# Reading an Antibody Interface One Substitution at a Time

Our target is a NIPSNAP domain-containing protein from Actinomycetes, possibly one domain of it: MHVRVTRYRLLPGTTEKAMALVKEHWIPMIRDAEGFRGFELMVSETDELIGILRFQTGDQGLAALEQSREWVFHHFGDLLAQPSEVLMGTIELEAWPTKGPTGS

The starting design is an antibody Fv, heavy chain HC and light chain LC, each numbered straight along its sequence: VH: EVQLVESGGGLVQPDGSLRLSCAVSGYGYGLNVYWNWIRQAPGKGLEWVASVKYDGTANYNPSVKGRITISRDDSKNTFYLQMNSLRAEDTAVYYCARTLRVDEVYGTDVWGQGTLVTVSS VL: DIQLTQSPSSLSASVGDRVTITCRASQSVSSYYVNYLNWYQQKPGKAPKLLIYAASTLRSGVPSRFSGSGSGTDFTLTISSLQPEDFATYYCQQLSDDSSTFGQGTKVEIK

Modelled complex:
Amino acid sequence: MHVRVTRYRLLPGTTEKAMALVKEHWIPMIRDAEGFRGFELMVSETDELIGILRFQTGDQGLAALEQSREWVFHHFGDLLAQPSEVLMGTIELEAWPTKGPTGS
Amino acid sequence: EVQLVESGGGLVQPDGSLRLSCAVSGYGYGLNVYWNWIRQAPGKGLEWVASVKYDGTANYNPSVKGRITISRDDSKNTFYLQMNSLRAEDTAVYYCARTLRVDEVYGTDVWGQGTLVTVSS
Amino acid sequence: DIQLTQSPSSLSASVGDRVTITCRASQSVSSYYVNYLNWYQQKPGKAPKLLIYAASTLRSGVPSRFSGSGSGTDFTLTISSLQPEDFATYYCQQLSDDSSTFGQGTKVEIK
Repeated sequence: MHVRVTRYRLLPGTTEKAMALVKEHWIPMIRDAEGFRGFELMVSETDELIGILRFQTGDQGLAALEQSREWVFHHFGDLLAQPSEVLMGTIELEAWPTKGPTGS
Repeated sequence: EVQLVESGGGLVQPDGSLRLSCAVSGYGYGLNVYWNWIRQAPGKGLEWVASVKYDGTANYNPSVKGRITISRDDSKNTFYLQMNSLRAEDTAVYYCARTLRVDEVYGTDVWGQGTLVTVSS
Repeated sequence: DIQLTQSPSSLSASVGDRVTITCRASQSVSSYYVNYLNWYQQKPGKAPKLLIYAASTLRSGVPSRFSGSGSGTDFTLTISSLQPEDFATYYCQQLSDDSSTFGQGTKVEIK
């Protein structure tokens, strides 16, 4: 499981616009990418957007990044107050409630 | 929509000074944006001259360091290129341009139309 | 200090031809995830236009006959079927927070 975490610090007053773009355009686009395993978007208590994107492999995550790069550049470029921060890695440890993730 | 308009070009004598202006419209300043001056001598290629960030940090092509200063005035939504000790090789069209940074990628995506600076004796 | 060398410096081609332009950097302009190399088109009397950034990402509104590839020090711009409006000069650019360098340009002329 490969994960990309992205932190967007937005210009004041743009959070609702950014959320709408993610919900209406980003999610449908990225959901169809090969190896897609999940996406979560957090709005922090300081109105930062933090995206958590999961792929089966790092190569699949990189391919999806390349395919979606212009969308992010085009729609988010003018909404940012500061450069976005990107962290990528592999999930090495996880723990879930004994009732939830252990079910199947 | 972001637009850039240069002004202040013209004819100047060697060792003279000139200040170019770039007026920015359609965008507020963010730290993910770099404002640039890029020049092109007649019949030659593009040469990056200088850039400035929102926080005032400036960077220069070594070939012009010490003679050229980039600055900005947030109250006027304008940035400047002050050129001193001008030489014949500074004759060029000067473009102002925006570099946008998103997700560690950079694109110089908006350009002005250019202003001609001619240095002649 | 990064130098970019484009090849060829000029070329003549016919409408419909496949055109390939290369850009070689004096040192790597890549990280694990990003190639810091852009391509521009410039027509006489006009400002440059961004075609491709991050080596391979096509700007919105740029025709799909344009493509970019490469990593590290070696990059390529390809026009799959040259059109009359594609006769122009093309530049590669590397850029970072601190500096930028352009290649010397490649002029594409009608044969």

Everything here is computed: the structures are models, and each change in binding is a prediction, not a measurement.

## 1. LC T57H

We begin in CDR-L2, with T57H on the light chain. Tagged T57H, the binder is now predicted to bind the target far less readily, so the working design stays as it is.

In that design, T57 hydrogen-bonds to the target's R69 and rests against R69 and E70. With histidine, the model settles on no binding arrangement we can trust, so there are no new contacts to read. A plausible reason is size: the histidine ring is much bulkier than threonine's side chain, in a spot already close to two target residues.

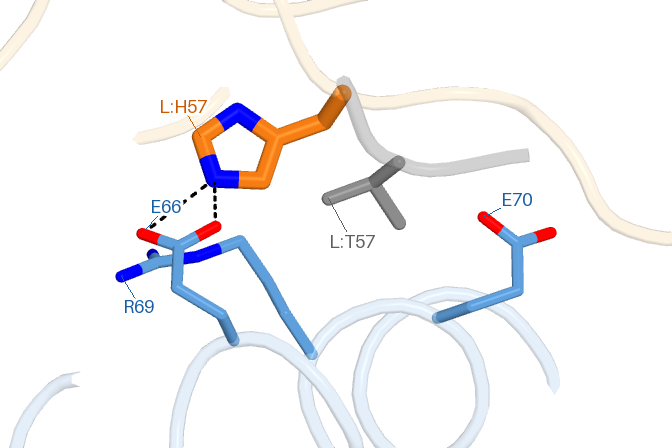
LC T57H, with the old side chain in gray, the new one in orange and the target's E66, R69 and E70 in blue. These views use one predicted model apiece and draw its polar contacts as dashes; the discussion ignores those that don't recur across predictions.

## 2. LC Y53S

Next is Y53S, in the light-chain framework just before CDR-L2. This substitution appears to impair binding to the target badly, by prediction, and we don't carry it forward.

Y53 lies across the target's R69, E70 and F73, and also hydrogen-bonds to E70. The serine variant gives no dependable pose, so we can only reason from what was there. Serine keeps a hydroxyl but has no aromatic ring, and the loss of that broad surface probably matters.

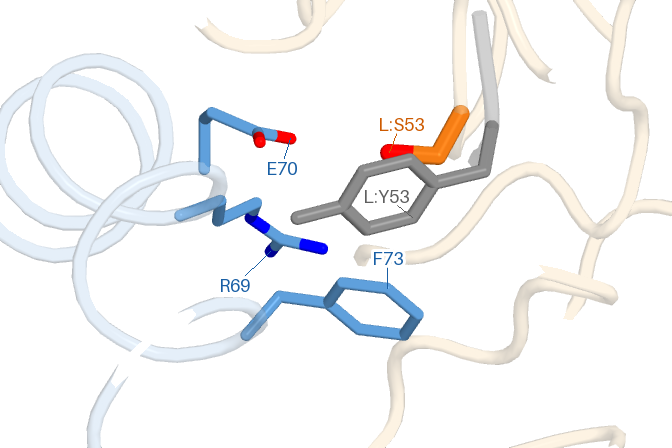
LC Y53S beside the target's R69, E70 and F73.

## 3. LC S60R

Still in CDR-L2, we try S60R. In silico, the variant's affinity is about on par with the working design, which therefore stays unchanged.

S60 bonds to the target's E70 through both its backbone and its side chain, and sits against that residue. Arginine keeps the backbone bond but turns its side chain to the target's H74, with a hydrogen bond and packing there. One set of polar contacts seems to be traded for another, which would fit an even result.

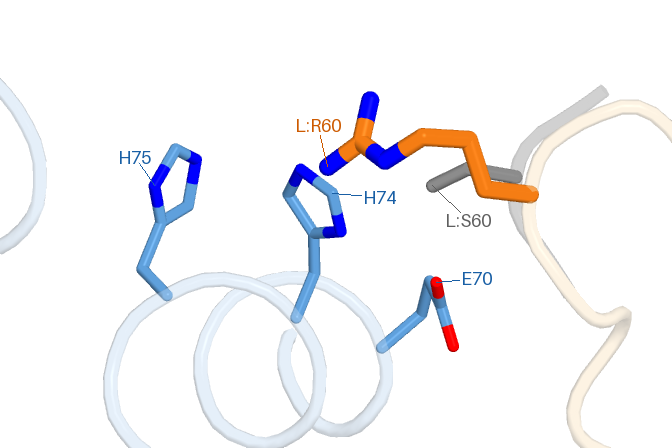
LC S60R with the target's E70, H74 and H75.

## 4. HC R101S and HC Y106F

Now to CDR-H3, with two substitutions together: R101S and Y106F. As far as binding the target goes, the pair is predicted to be roughly neutral, and the working design stands.

R101 packs against the target's P83; serine only grazes P83 and L80. Y106 has no steady target contact, and phenylalanine adds just a light touch on F73. Elsewhere in the loop, V102 loses its contact with the target's V72, and D103 its packing on V86. The contacts look somewhat poorer, yet the prediction hardly moves, and they don't tell us why.

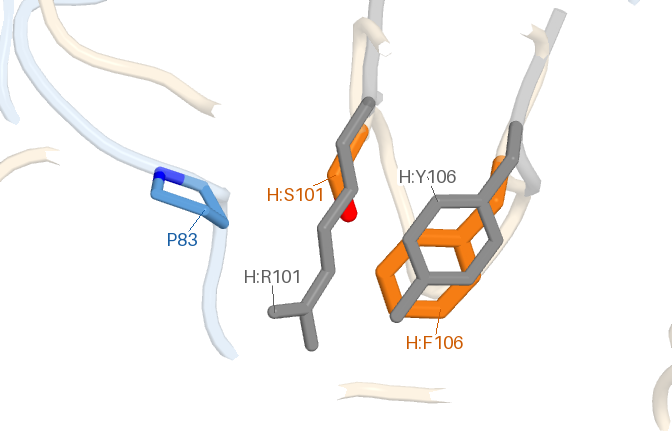
HC R101S and Y106F, drawn with the target's P83.

## 5. LC R59T

Back in CDR-L2, the substitution is R59T. Predicted affinity class for R59T: compromised, plainly so. The arginine stays.

R59 forms a salt bridge with the target's E70 and packs on both E70 and F73. Threonine leaves only a faint contact with E70, and over on the heavy chain V102 drops its contact with V72. The likely reason is charge: E70 is acidic, and threonine, short and neutral, can't replace the salt bridge.

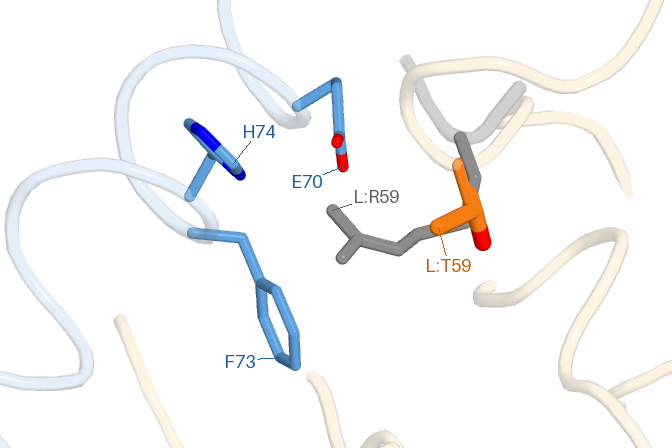
LC R59T near the target's E70, F73 and H74.

## 6. HC G107F

In CDR-H3 again, we place a large side chain where there was none: G107F. With it in place, the binder plausibly binds the target much worse, according to the prediction, and the substitution is dropped.

G107 makes only slight contact with the target's F73. The phenylalanine variant yields no reliable pose, so we can't say what the new ring would meet. Bulk is the natural suspect, since glycine has no side chain and phenylalanine has a large one.

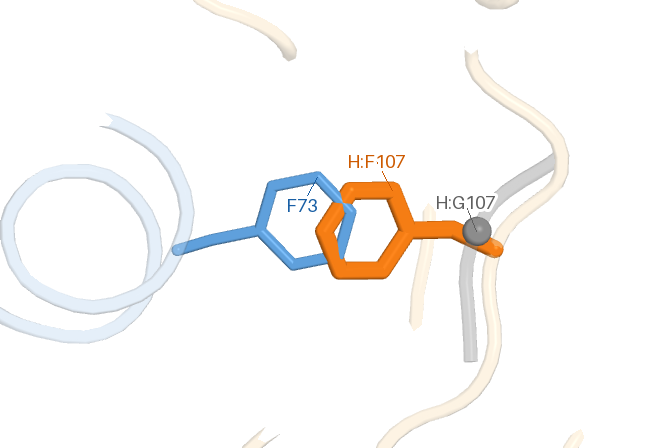
HC G107F, laid onto the earlier design's pose, with the target's F73.

## 7. HC R101K

We return to position 101 in CDR-H3, this time with R101K. Tagged R101K, the binder is predicted to bind the target about as before, and the working design keeps its arginine.

The contact is the same before and after: each side chain packs on the target's P83. Lysine is also long and positively charged, so the similar result is unsurprising. Together with the serine pair, it suggests that this position isn't strict.

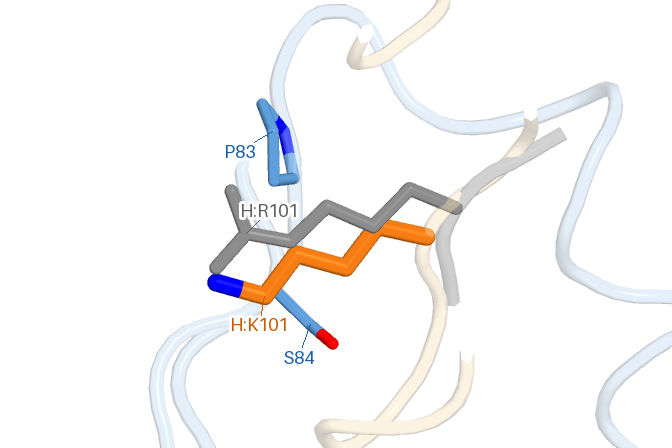
HC R101K alongside the target's P83 and S84.

## 8. LC Y33L and LC R59I

Two light-chain substitutions come together here: Y33L in CDR-L1 and R59I in CDR-L2. The pair appears to impair binding to the target severely, as modelled, and neither goes forward.

Y33 packs on the target's L62 and M88, while R59 holds its salt bridge with E70 and packs on E70 and F73. The new pose can't be trusted, so neither replacement can be followed. Isoleucine has no charge to offer E70, which probably hurts, as threonine did at this position. What Y33L contributes can't be separated out.

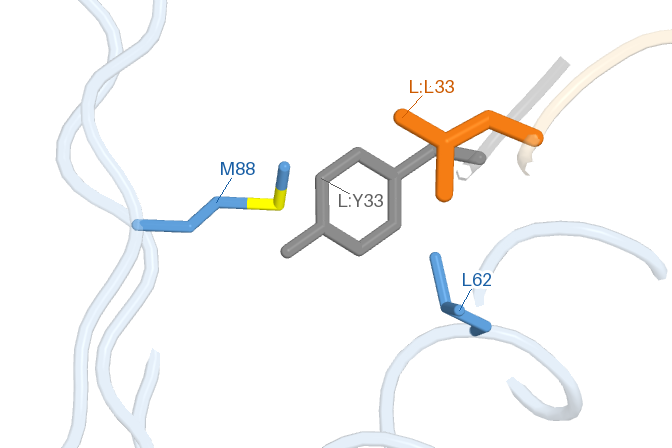
LC Y33L with the target's L62 and M88.

## 9. HC R101L and LC S60M

Another pair, one on each chain: R101L in CDR-H3 and S60M in CDR-L2. In silico, this variant's affinity improves plainly over the working design, so both substitutions are carried forward.

L101 packs on the target's P83, just as the arginine did. M60 keeps the backbone hydrogen bond to E70, gives up the side-chain one, and now packs on H74 as well as E70. More nonpolar surface at the two sites may help. But the substitutions came together, so we can't divide the credit, and S60R also reached H74 without a predicted gain.

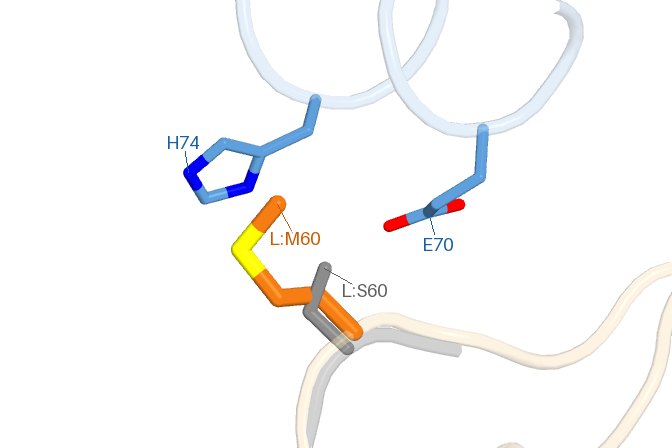
LC S60M with the target's E70 and H74.

## 10. LC R59G

With L101 and M60 now in the working design, we revisit CDR-L2 with R59G. As far as binding the target goes, R59G is predicted to be strongly detrimental, and the arginine stays.

The salt bridge with the target's E70 goes, along with the packing on E70 and F73, leaving a bare touch on E70. The neighbouring Y53 also loses its hydrogen bond to E70 and its packing there. On the heavy chain, D109 leaves F73 while V105 gains it. Glycine has neither charge nor side chain, so an inference much like the one for threonine fits.

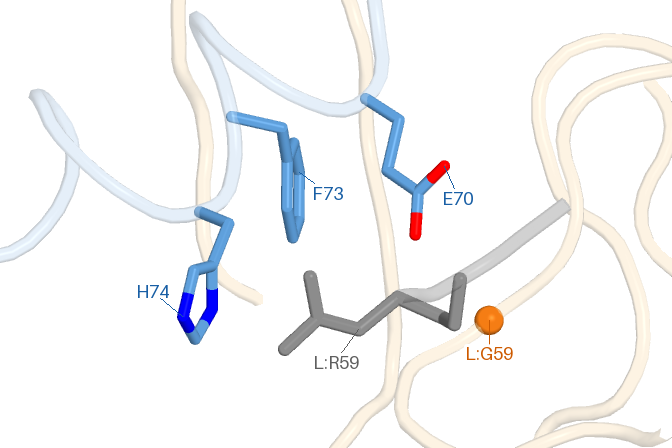
LC R59G beside the target's E70, F73 and H74.

## 11. LC T57S

Position 57 in CDR-L2 comes round again, now with T57S. Predicted affinity class: essentially unaltered. The working design keeps threonine.

S57 still hydrogen-bonds to the target's R69 but no longer packs on R69 and E70. Around it, Y53 gains a hydrogen bond to the backbone of E70, while M60 loses its packing on E70. Serine is small and carries a hydroxyl like threonine's, which may be why it is tolerated here where histidine was not.

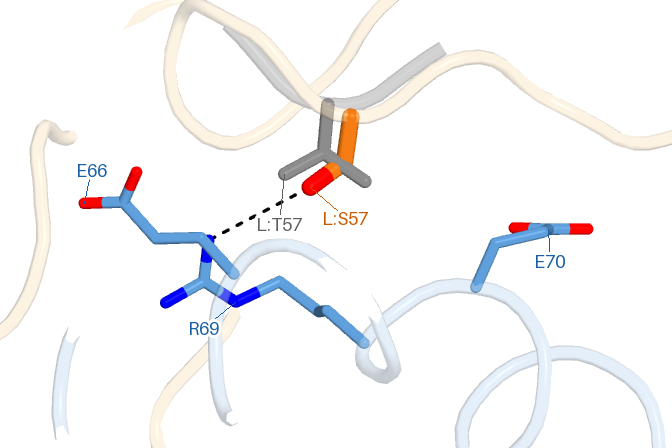
LC T57S with the target's E66, R69 and E70.

## 12. LC V34I

In CDR-L1 we make a small enlargement, V34I. With it in place, the binder plausibly binds the target better, a plain predicted gain, and I34 joins the working design.

Neither valine nor isoleucine has a steady contact with the target. The one recorded change is next door, where Y33 adds packing on the target's L65 to its existing contacts. Perhaps the slightly larger side chain supports its neighbour, but that is a tentative reading of a single new contact.

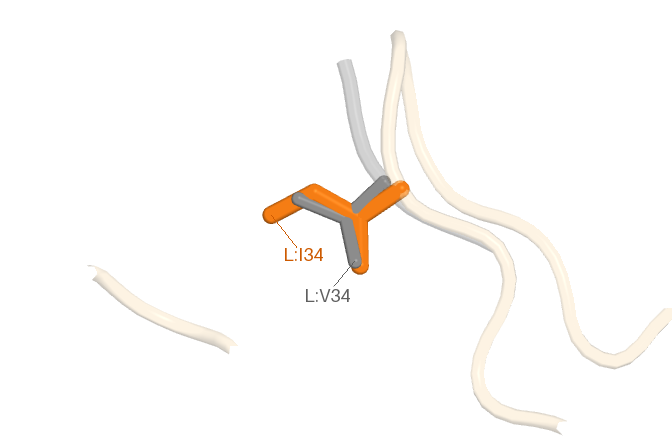
LC V34I, with no target residue close enough to be drawn.

## 13. HC L100N and LC M60D

Again one substitution per chain: L100N in CDR-H3 and M60D in CDR-L2. Tagged with both, the binder is predicted to bind the target far less readily, and both are set aside.

L100 packs on the target's F73 and G77. Asparagine stays on F73, gains a hydrogen bond to its backbone, and loses G77. D60 keeps the backbone bond to E70 but loses H74 and brings a negative charge close to acidic E70, a likely source of repulsion. In CDR-H1, L31 loses its backbone bond with A81 and its packing on Q82, while N32 trades its bond to G77's backbone for packing on Q82. Y54 picks up Q82 too. We can't tell which substitution costs more.

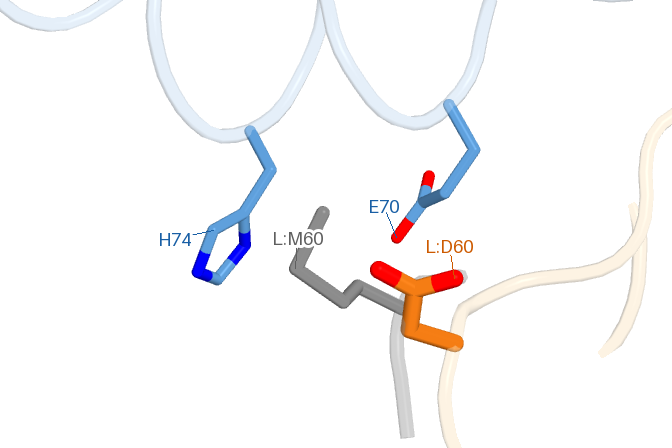
LC M60D with the target's E70 and H74.

## 14. HC Y29G

In CDR-H1, we remove a large side chain: Y29G. The substitution appears to improve binding to the target, a plain gain in the prediction, so G29 is carried forward.

The contacts don't explain it. Both tyrosine and glycine only brush the target's L11, and the one other change is a loss, with L31 no longer packing on Q82. We should take the result as it stands, without a mechanism.

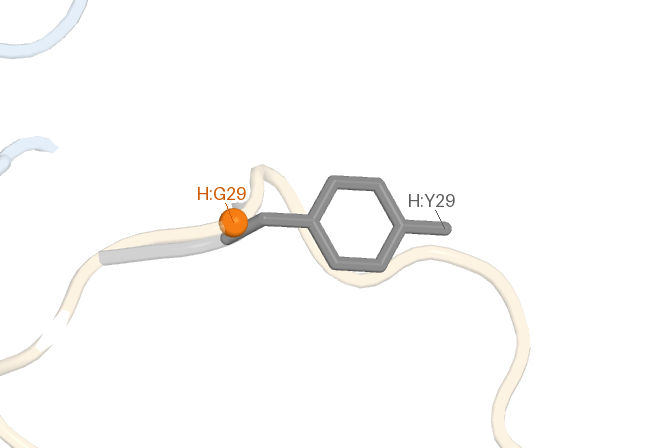
HC Y29G, with no target residue near enough to be drawn.

## 15. HC G30L

One residue along in CDR-H1, the substitution is G30L. In silico, the variant's affinity declines plainly relative to the working design, and glycine stays.

G30 lightly touches the target's L11, L80 and A81; leucine has no steady contact. Next to it, L31 loses its backbone bond with A81. There are gains, with N32 packing on A81 and Q82 and Y27 on D78, but they don't appear to compensate. Leucine's added bulk may disturb this part of the loop.

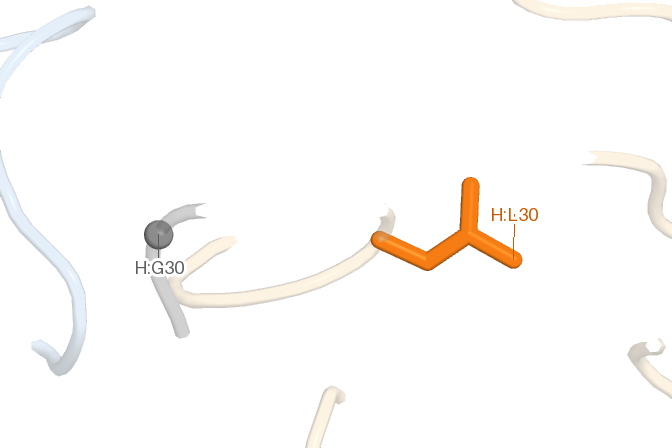
HC G30L, with the old binder laid onto the new pose and no target residue close enough to be drawn.

## 16. HC Y54K

Moving to CDR-H2, we try Y54K. As far as binding the target goes, Y54K is predicted to be about neutral, and the working design keeps its tyrosine.

Y54 packs on the target's P83, and lysine loses that contact. Meanwhile, in and around CDR-H1, Y27 gains packing on D78 and L31 on Q82. Those gains may offset the loss; at least, the P83 contact from this position doesn't look essential.

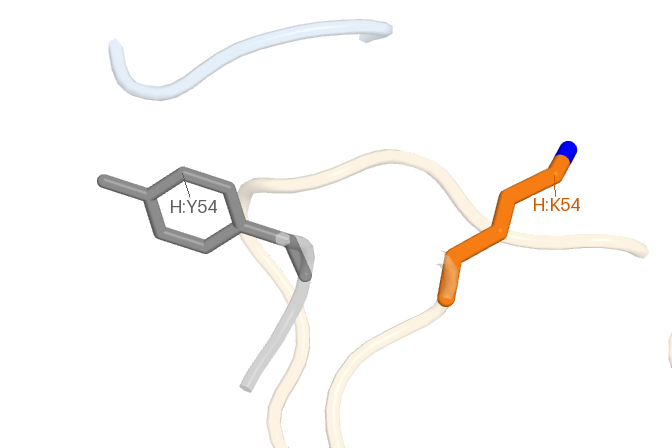
HC Y54K, with the old binder laid onto the new pose and no target residue close enough to be drawn.

## 17. LC L58F

In CDR-L2, between two positions we already know, comes L58F. Predicted affinity class: much the same as before, so leucine stays.

Both side chains make only marginal contact with the target's E70, and no other contact changes. Swapping one hydrophobic residue for a larger aromatic one seems to matter little where the target is hardly touched.

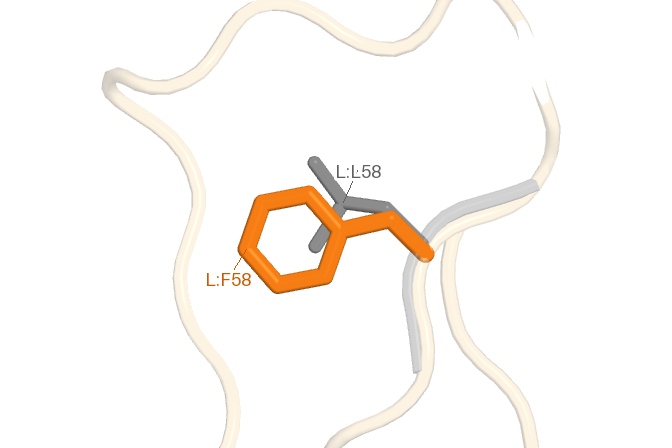
LC L58F, with no target residue close enough to be drawn.

## 18. HC Y54S and HC D103G

Here two heavy-chain substitutions arrive together: Y54S in CDR-H2 and D103G in CDR-H3. With both in place, the binder plausibly binds the target worse, a plain predicted loss, and the working design is kept.

Y54 loses its packing on the target's P83. D103 has more to lose: a salt bridge with R4, hydrogen bonds to Y8 and S84, and packing on Y8 and V86. Glycine leaves only a slight touch on S84, while L31 gains packing on Q82. Y54K also gave up P83 without a clear penalty, so D103G may well account for more of the loss, though this pair can't prove it.

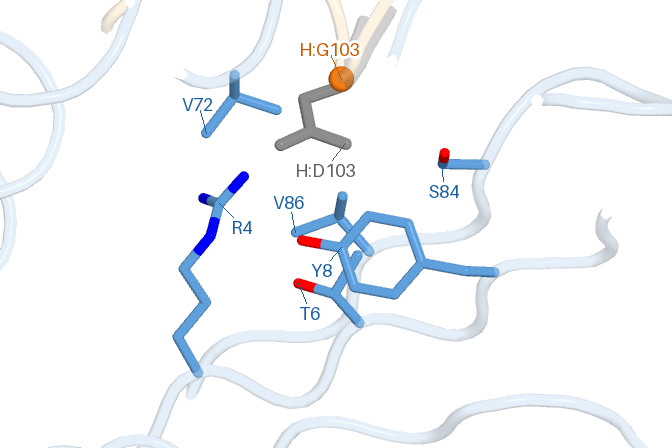
HC D103G with the target's R4, Y8, S84 and V86 among the residues drawn.

## Where the working design ends up

The best design overall carries HC Y29G and R101L with LC V34I and S60M, and is predicted to bind far better than the start: VH: EVQLVESGGGLVQPDGSLRLSCAVSGYGGGLNVYWNWIRQAPGKGLEWVASVKYDGTANYNPSVKGRITISRDDSKNTFYLQMNSLRAEDTAVYYCARTLLVDEVYGTDVWGQGTLVTVSS VL: DIQLTQSPSSLSASVGDRVTITCRASQSVSSYYINYLNWYQQKPGKAPKLLIYAASTLRMGVPSRFSGSGSGTDFTLTISSLQPEDFATYYCQQLSDDSSTFGQGTKVEIK

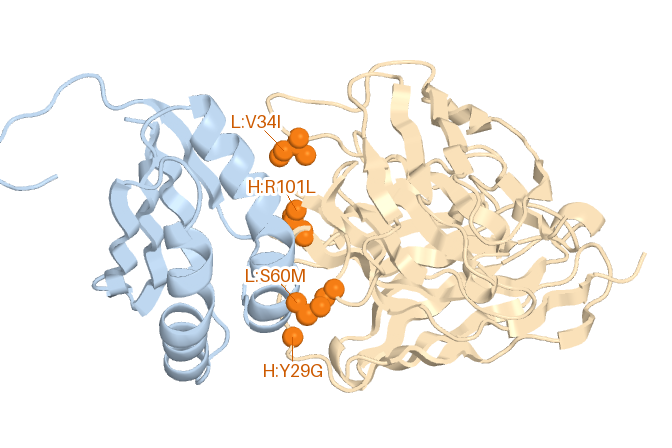
The whole final complex, target in pale blue and binder in pale orange, with the side chains that differ from the start as orange spheres.

## What this target wants from a binder

On the light chain, the predictions favor a close match to the target's helix around R69, E70 and F73. Position 59 wants arginine, long and positive, facing acidic E70: threonine and glycine each cost predicted binding alone, and isoleucine sat in a losing pair. Position 53 favors tyrosine over serine. Position 57 wants something small with a hydroxyl; threonine and serine serve about equally, while histidine doesn't. Position 60 is more forgiving, with its backbone bond to E70 surviving every change. Methionine belonged to an improving pair, and aspartate, a poor match for E70's charge, to a losing one.

On the heavy chain, D103 looks worth keeping for its polar contacts with R4, Y8 and S84, though glycine was tested there only alongside Y54S. L100 offers hydrophobic contact with F73 and G77, and its asparagine test was also part of a pair. Position 101, against P83, accepts several side chains; leucine is the one in the final design. Position 54 tolerates lysine.

Avoid bulk at G30 and G107. Small changes away from direct contact can still pay, as V34I and Y29G suggest, even when the contacts say little about why.